Target, a polymerase nucleotidyl transferase domain-containing protein from Synechococcales: MTSIPPPLVTREALRAFTQRLVEHLAPQKVILFGSQARGRARWDSDADILVVMPFEGSSFEQRLTMLQVGASSFPVDLLLCRPEAAAQRYDWGDPFIREALDHGEVLHG

Starting design, a nanobody (VHH): QVQLQESGGGLVQAGGSLRLSCAVSGIIVSRVWIYWYRQAPGKQRELVAIIRSSGVTWYADSAKGRFTISRDNTKNTVYLQMDNLKPEDTAVYYCNAIHEPDSYWGQGTQVTVSS

Folding the sequences together gives this model.
């Protein structure tokens, strides 16, 4: 029988990733959602993370900066929103933002 | 400049199928999230489906099992395959890309499902 490798995403790794973001970028919120937060992750599942913070310029470039700063050893799917955009998308019914804000595991904020 | 252009709408009988396209220029479609909305006359705009940059999809309850969102990175285009169409699906369909602080919309494409 084939053994299952240990999970790539652990709470210790998530805390280290989050701490690096906090130290360098001062995000307002960092929230785990998706399968990792629901307890349904497989060993190789991505970490779905909502980051709420003000930033200038494009969200694409800011997301790249955050991935570099966080230096994760695990796969991350970042949802980056400005605070006002997060509130607006929540009111508008974005299912991922609502899942994160209503049911996510708060890592920071 | 970022532009989105929908196509593929038309008149179809109930039970039929249509494939909508959202051609994107000015941004790389796999680096953003793409949303499909629809709006029937006199009604509020309704979210139908999402494809995340990762390829993860989401569907509204009204679309689950009948609609499929997909992406072709070589054509920088997102599709909405709509099967088993119902008169209730009649609406103008819009694609939307969020590239904060900006939101980009196409002009819409009309879908009409006759009974």

Residues are numbered sequentially along each chain, not by an antibody scheme. The site on the target combined nonpolar side chains (F60, L79, W92, P95, F96) with acidic ones (D48, D77, D94) and basic ones (R63, R82, R89). The starting nanobody reached it with all three CDR loops and with framework residues Y37 and W105. All structures and effects on binding described here were computed, and none was measured. Each variant was built from, and compared with, the best design so far, called the incumbent.

## Variant 1

R was changed to M at position 52, in CDR2. The arginine had formed salt bridges with the target's D48 and D77 and rested against its F96. The change was predicted to diminish binding and was not kept. No reliable pose emerged. Methionine offers a long side chain but no charge, so the loss of the salt bridges was the likely cause.

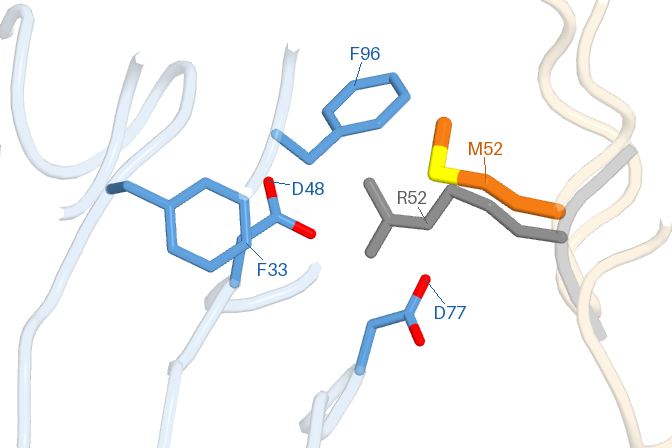
R to M at position 52 near target F33, D48, D77 and F96, with the old side chain gray, the new one orange and target residues blue. Only one of the repeated predictions is pictured each time, with dashes for its possible hydrogen bonds; the text counts only contacts that most of the models share.

## Variant 2

In CDR3, H was changed to F at position 99, where the histidine had lain against target S58. This was predicted to boost binding, and the variant became the incumbent. F99 itself only grazed the target's S59 and R89. Elsewhere, binder I27 met F60, the backbone of binder R31 hydrogen-bonded to R63, and binder W33 hydrogen-bonded to D77, while the binder-to-target pairings R31–F60, Y35–R89 and S54–D77 were lost. Any benefit therefore appeared to be indirect.

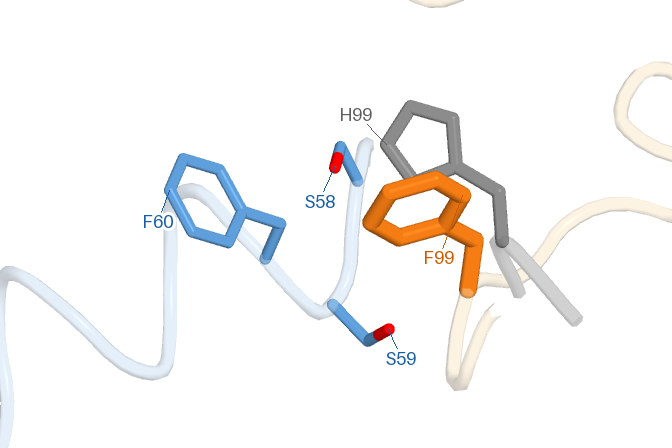
H to F at position 99, with target S58, S59 and F60.

## Variant 3

Four changes were combined: I to F at position 27, W to F at 33, I to L at 50 and E to R at 100. On the target, I27 had touched F60; W33 had touched F33, L79 and F96 and hydrogen-bonded to D77; I50 had covered P95 and F96; and E100 had formed a salt bridge with R82. The set was predicted to be strongly deleterious and was discarded. The complex could not be modelled with confidence. Placing an arginine opposite R82 may have introduced repulsion, but no change was tested alone.

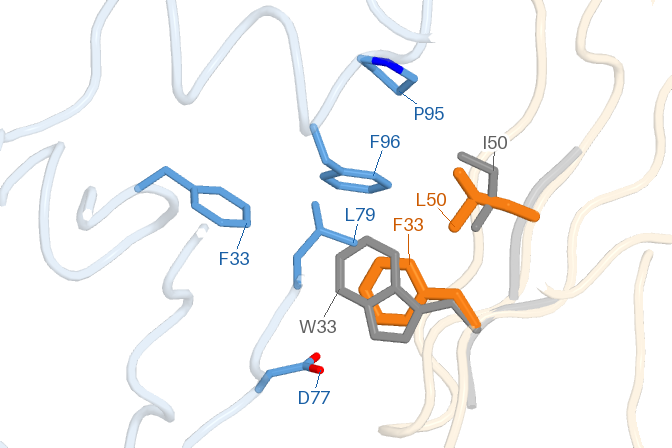
W to F at position 33 and I to L at 50, laid onto the earlier design's pose, with target F33, D77, L79, P95 and F96.

## Variant 4

E was changed to D at position 100, shortening the side chain that had paired with target R82. The predicted effect was neutral, and the incumbent stayed. D100 made only marginal contact with S59 and R82, while binder I98 gained contact with target R89 and binder F99 with target R63. These gains may have offset the weakened charge pair.

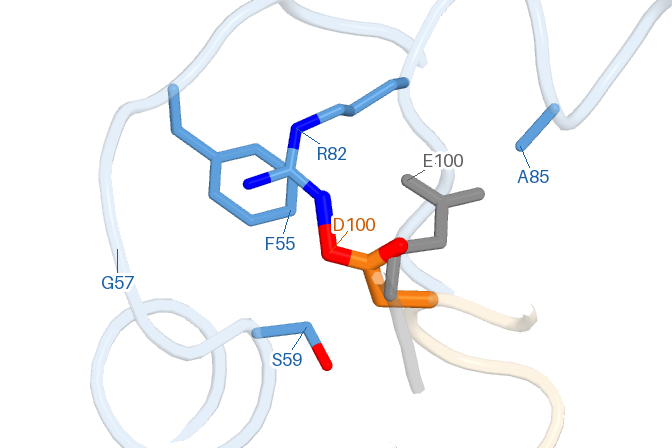
E to D at position 100, with target F55, G57, S59, R82 and A85.

## Variant 5

Y was changed to F at position 35, in CDR1, where the tyrosine had hydrogen-bonded to target D94. Binding was predicted to diminish sharply, and the change was dropped. No dependable pose was found. Since phenylalanine lacks only the hydroxyl, this particular incumbent appeared to rely on that group.

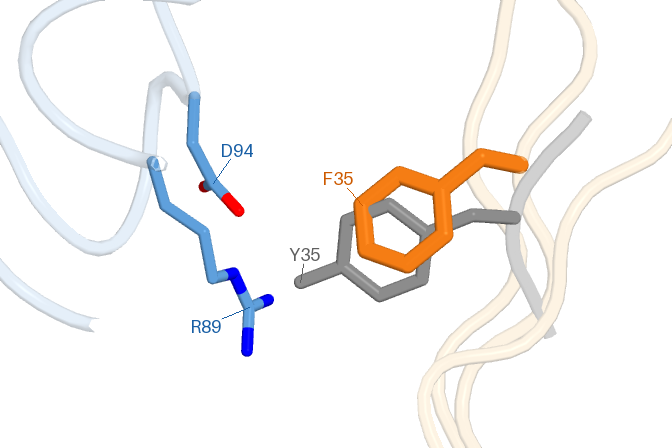
Y to F at position 35, with target R89 and D94.

## Variant 6

This variant carried I to F at position 50, R to S at 52, N to E at 96 and I to F at 98. I50 had contacted target P95 and F96, and R52 had bridged D48 and D77. Binder N96 had hydrogen-bonded to target R89, and I98 had brushed S59, F60 and R89. Together the changes were predicted to be highly deleterious, and none was retained. The binder had no well-defined placement. Removing R52 had been costly on its own and plausibly contributed, leaving the other changes unjudged.

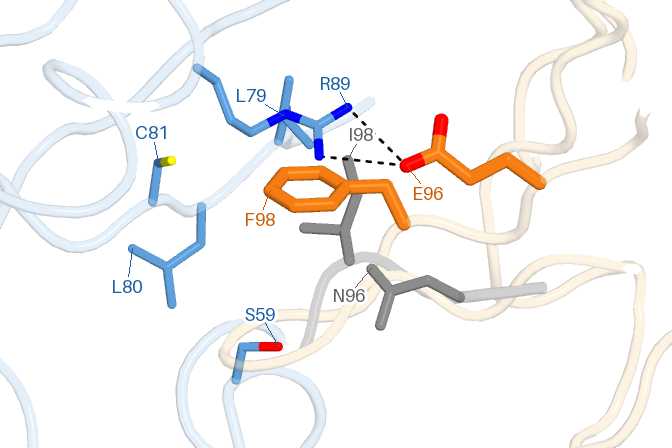
I to F at position 98 and N to E at 96, with target S59, L79, L80, C81 and R89.

## Variant 7

The changes were Y to R at position 35, I to Q at 98, E to I at 100 and Y to R at 104. Y35 had bonded to target D94 and E100 to target R82, whereas I98 and Y104 had made only glancing contacts, the latter with S58. The combination was predicted to diminish binding greatly and was set aside. It yielded no credible pose. Losing two polar links while adding positive charge at a site containing several arginines may have been responsible.

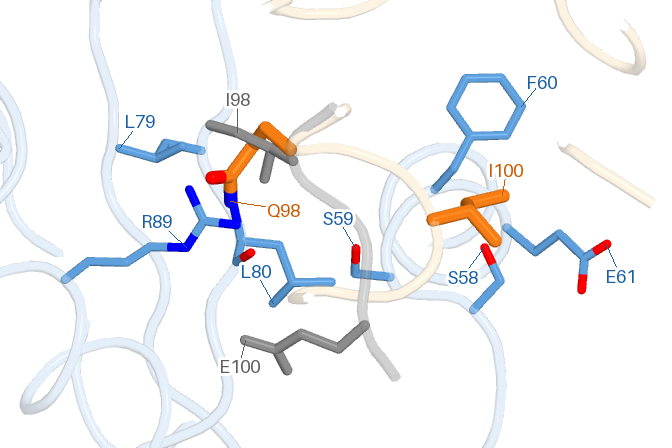
E to I at position 100 and I to Q at 98, laid onto the earlier design's pose, with target S58, S59, F60, E61, L79, L80 and R89.

## Variant 8

R was changed to N at position 52, replacing the partner of target D48, D77 and F96. A strongly deleterious effect was predicted, so the arginine remained. The pose was again unresolved. Asparagine can donate hydrogen bonds, but it is short and uncharged and probably could not serve both aspartates.

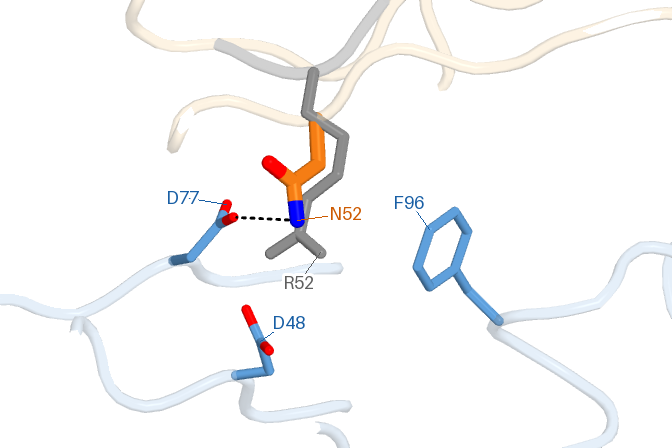
R to N at position 52, with target D48, D77 and F96.

## Variant 9

In CDR1, W was changed to D at position 33. The tryptophan had lain against the target's F33, D77, L79 and F96, with a hydrogen bond to D77. The change was predicted to be beneficial and was carried forward. The pose shifted, and D33 formed a salt bridge with target R89. Binder Y35 regained its hydrogen bond to R89, R31 returned to F60, and L47 reached P95; the binder-to-target pairings I27–F60, R31–R63 and S53–D77 were lost. A small acidic residue apparently allowed a better seating against R89, despite giving up a broad aromatic contact.

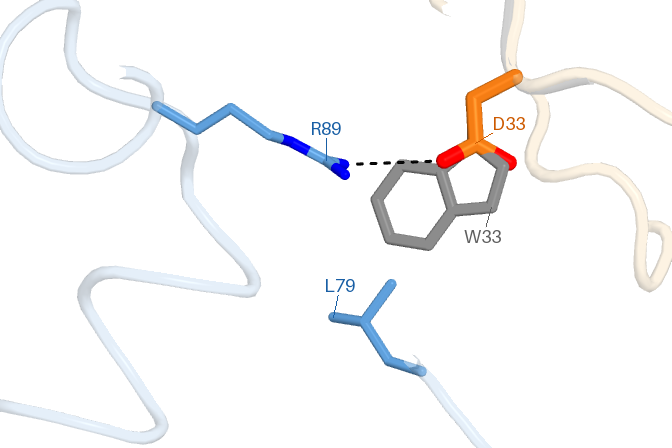
W to D at position 33, with the old binder laid onto the new pose, beside target L79 and R89.

## Variant 10

S was changed to D at position 54, in CDR2, where the serine hydrogen-bonded to target D77 in the incumbent. This was predicted to diminish binding severely and was rejected. No trustworthy pose remained. The likely reason was that a hydrogen-bond donor had given way to a carboxylate facing another carboxylate.

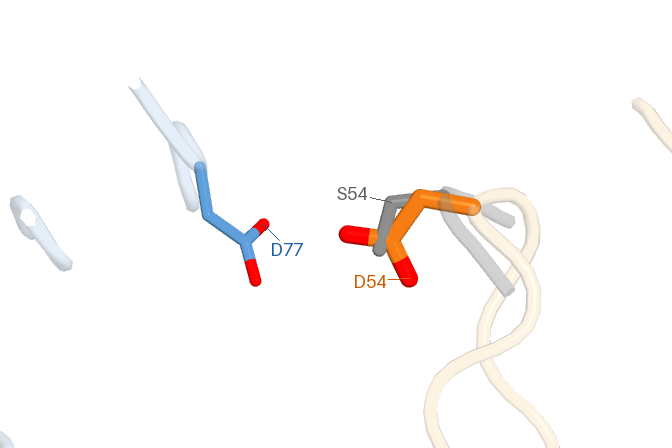
S to D at position 54, with target D77.

## Variant 11

Four changes were made: I to T at position 28, R to N at 31, F to E at 99 and S to N at 103. R31 had touched target F60 and F99 had touched target S58; I28 and S103 had no persistent target contact. The variant was predicted to boost binding and replaced the incumbent.

N31 kept the F60 contact and added a backbone hydrogen bond to R63, and E99 lay against both S58 and F60. T28 stayed clear of the target, N103 skimmed W92, and Y35 lost some contact with D94. The unchanged E100 gained contact with target C81 and hydrogen bonds from its backbone to S59. A closer fit of CDR3 may explain the gain, although no single change could be credited.

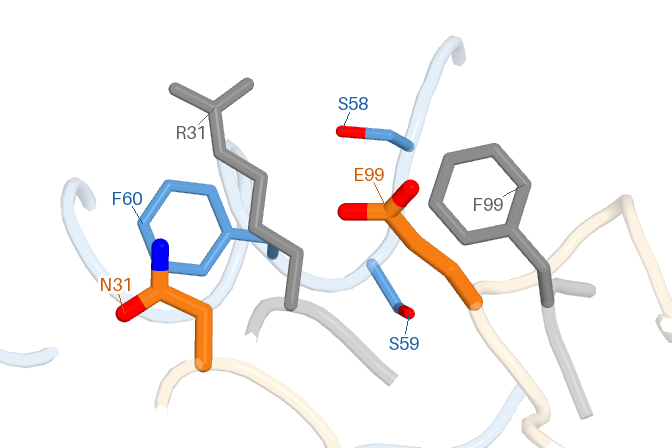
F to E at position 99 and R to N at 31, with target S58, S59 and F60.

## Variant 12

P was changed to M at position 101, where the proline had rested against target R82. The prediction was strongly deleterious, and the proline was kept. M101 contacted E84 and A85 instead, while binder E99 left S58 and F60 and binder N31 lost its bond to R63. These wider losses suggested that the rigid proline had held CDR3 in a useful shape.

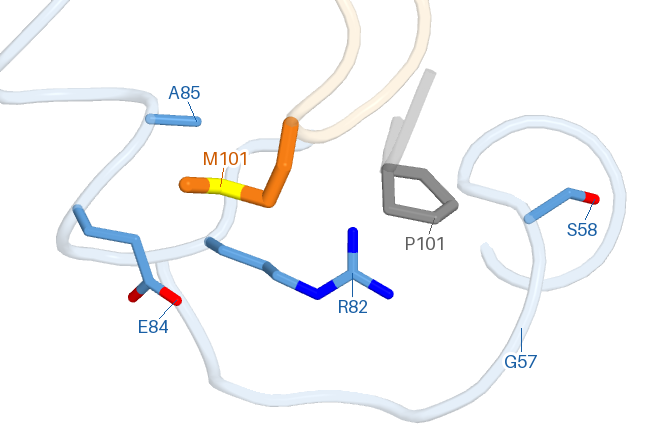
P to M at position 101, with target G57, S58, R82, E84 and A85.

## Variant 13

In CDR2, W was changed to V at position 58. The tryptophan had covered target P95 and F96. Binding was predicted to diminish markedly, and the incumbent stood. The variant could not be placed reliably. Valine is nonpolar but was probably too small to replace the flat indole surface over these two rings.

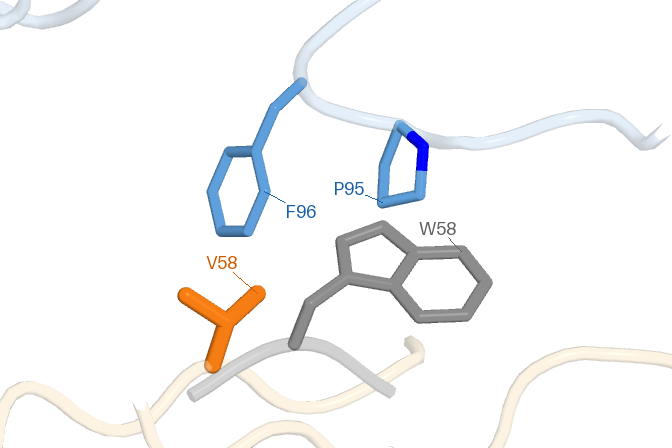
W to V at position 58, with target P95 and F96.

## Variant 14

The changes were N to E at position 31, R to L at 52, E to D at 99 and E to D at 100. On the target, N31 had engaged F60 and R63; R52 had engaged D48, D77 and F96; E99 had touched S58 and F60; and E100 had spanned F55, S59, C81, R82 and A85. The set was predicted to be deleterious and was not adopted.

E31 retained only F60, L52 only F96, and D99 a faint contact with S59. D100 kept the salt bridge and hydrogen bonds to R82 but lost its other partners. Binder S54 and P101 also lost contacts, while Y35 and V56 gained some. The missing R52 salt bridges and the shorter CDR3 side chains were both plausible contributors.

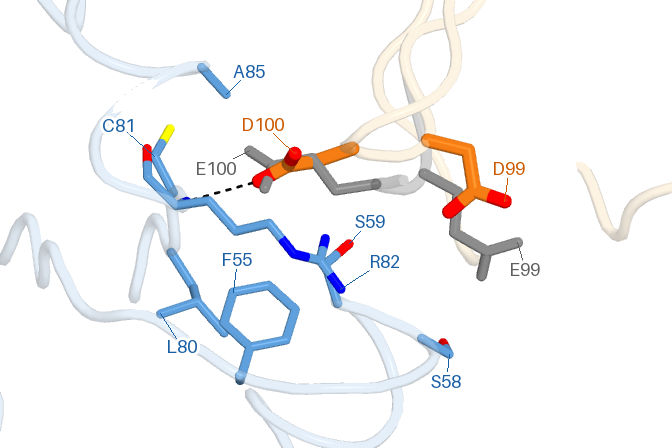
E to D at positions 99 and 100, with target F55, S58, S59, L80, C81, R82 and A85.

## Variant 15

Y was again changed to F at position 35, where the tyrosine now hydrogen-bonded to both target R89 and D94. This time the change was predicted to be neutral, and it was not carried forward. F35 only brushed those residues. The contacts did not explain why the loss was tolerated, although the improvements since variant 5 may have made the interface less dependent on the hydroxyl.

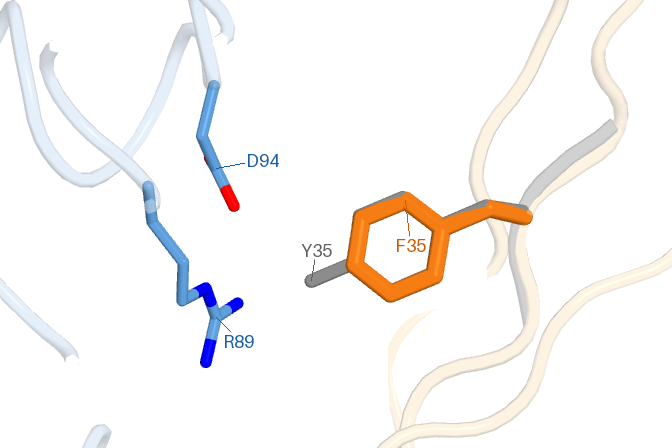
Y to F at position 35, beside target R89 and D94.

## Variant 16

I was changed to T at position 50, which had contacted target P95 and F96. The change was predicted to diminish binding, so isoleucine stayed. T50 reached F96 alone, and binder E99 lost contact with F60. A smaller, more polar side chain presumably covered this hydrophobic patch less well.

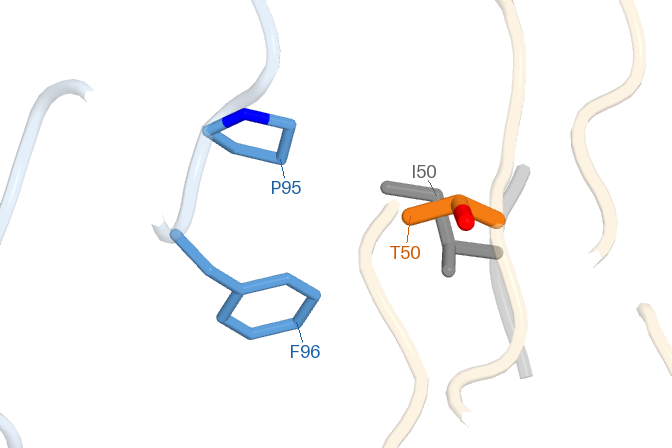
I to T at position 50, with target P95 and F96.

## Variant 17

This variant combined N to S at position 31, S to Y at 53, S to N at 54 and E to D at 99. N31 had engaged target F60 and R63, S53 had grazed R63, S54 had bonded to D77, and E99 had touched S58 and F60. The predicted result was deleterious, and the incumbent was retained.

S31 and N54 preserved their predecessors' contacts, Y53 leaned on R63, and both Y53 and R52 hydrogen-bonded to the backbone of target L78. However, D99 made only slight contact, R52 lost its salt bridge with D48, and E100 lost a hydrogen bond to S59. The losses apparently outweighed the gains, though their sources could not be separated.

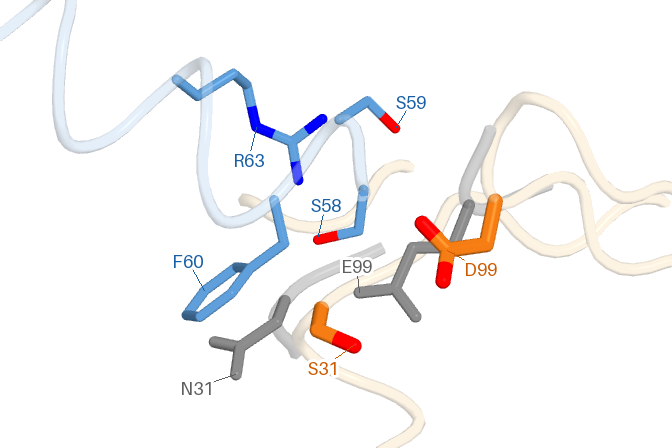
E to D at position 99 and N to S at 31, with target S58, S59, F60 and R63.

## Variant 18

R was changed to K at position 52, keeping the positive charge that had paired with target D48 and D77 beside F96. Binding was predicted to diminish, and the change was discarded. K52 kept D77 and F96 but not D48. Charge alone therefore seemed insufficient, probably because arginine's broad guanidinium group can bridge two carboxylates more readily than lysine's amine.

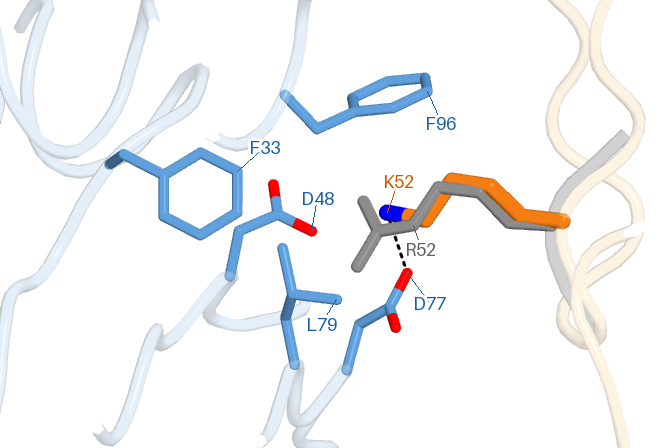
R to K at position 52, with target F33, D48, D77, L79 and F96.

## Variant 19

The changes were N to D at position 31, D to N at 33, Y to E at 35 and I to P at 50. N31 had engaged target F60 and R63, and D33 by now only grazed L79 and R89. Y35 had bonded to R89 and D94, and I50 had covered P95 and F96. The variant was predicted to be highly deleterious and was not kept. No convincing pose was obtained. A proline in a strand or a glutamate near D94 could each have been disruptive, but neither was isolated.

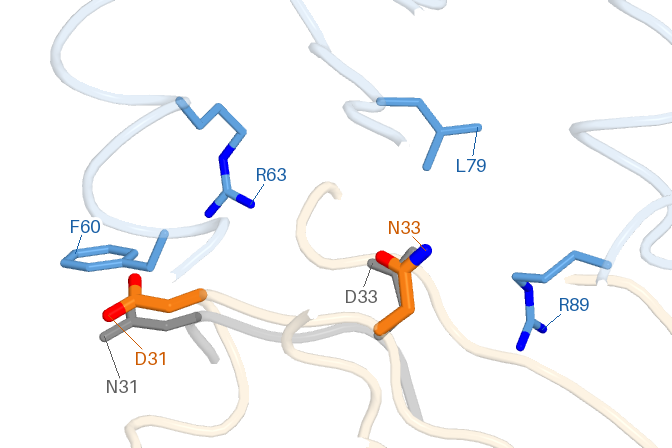
N to D at position 31 and D to N at 33, with target F60, R63, L79 and R89.

## Final design

The best design overall was variant 11: QVQLQESGGGLVQAGGSLRLSCAVSGITVSNVDIYWYRQAPGKQRELVAIIRSSGVTWYADSAKGRFTISRDNTKNTVYLQMDNLKPEDTAVYYCNAIEEPDNYWGQGTQVTVSS

It differed from the start by I to T at position 28, R to N at 31, W to D at 33, H to E at 99 (by way of F) and S to N at 103. It was predicted to bind much better than the starting nanobody, with moderate confidence in the modelled interface.

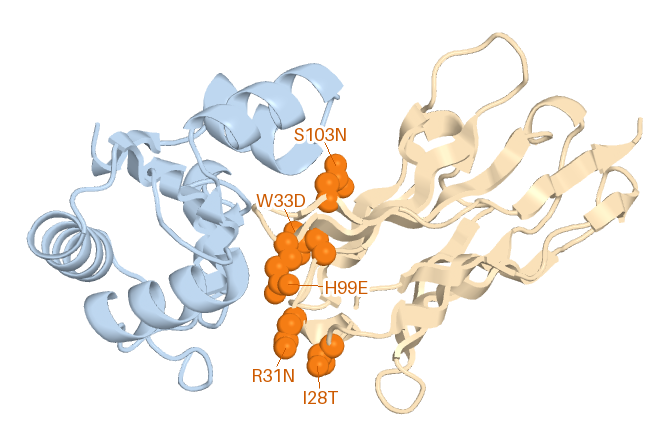
The final complex, with the target pale blue, the binder pale orange and the side chains that differ from the start as orange spheres.

## What the predictions favored

Opposite the target's D48 and D77, the predictions favored arginine at binder position 52 and a neutral hydrogen-bond donor such as serine at 54. Over target P95 and F96 they favored substantial nonpolar side chains, isoleucine at 50 and tryptophan at 58. Near target R89, aspartate was preferred to tryptophan at 33, although its salt bridge did not persist. Tyrosine at 35 linked R89 and D94, but its hydroxyl was dispensable in the final design.

Along target S58 to F60 and R82, the favored CDR3 had glutamates at 99 and 100 followed by proline at 101, with N31 from CDR1 engaging F60 and R63. Support for N31 and E99 came only from combined changes, and aspartate at 100 was neutral in an earlier design. The predictions argued against replacing R52, even with lysine, placing an acid at 54, shrinking the side chains at 50 or 58, and exchanging P101 for a flexible residue such as methionine.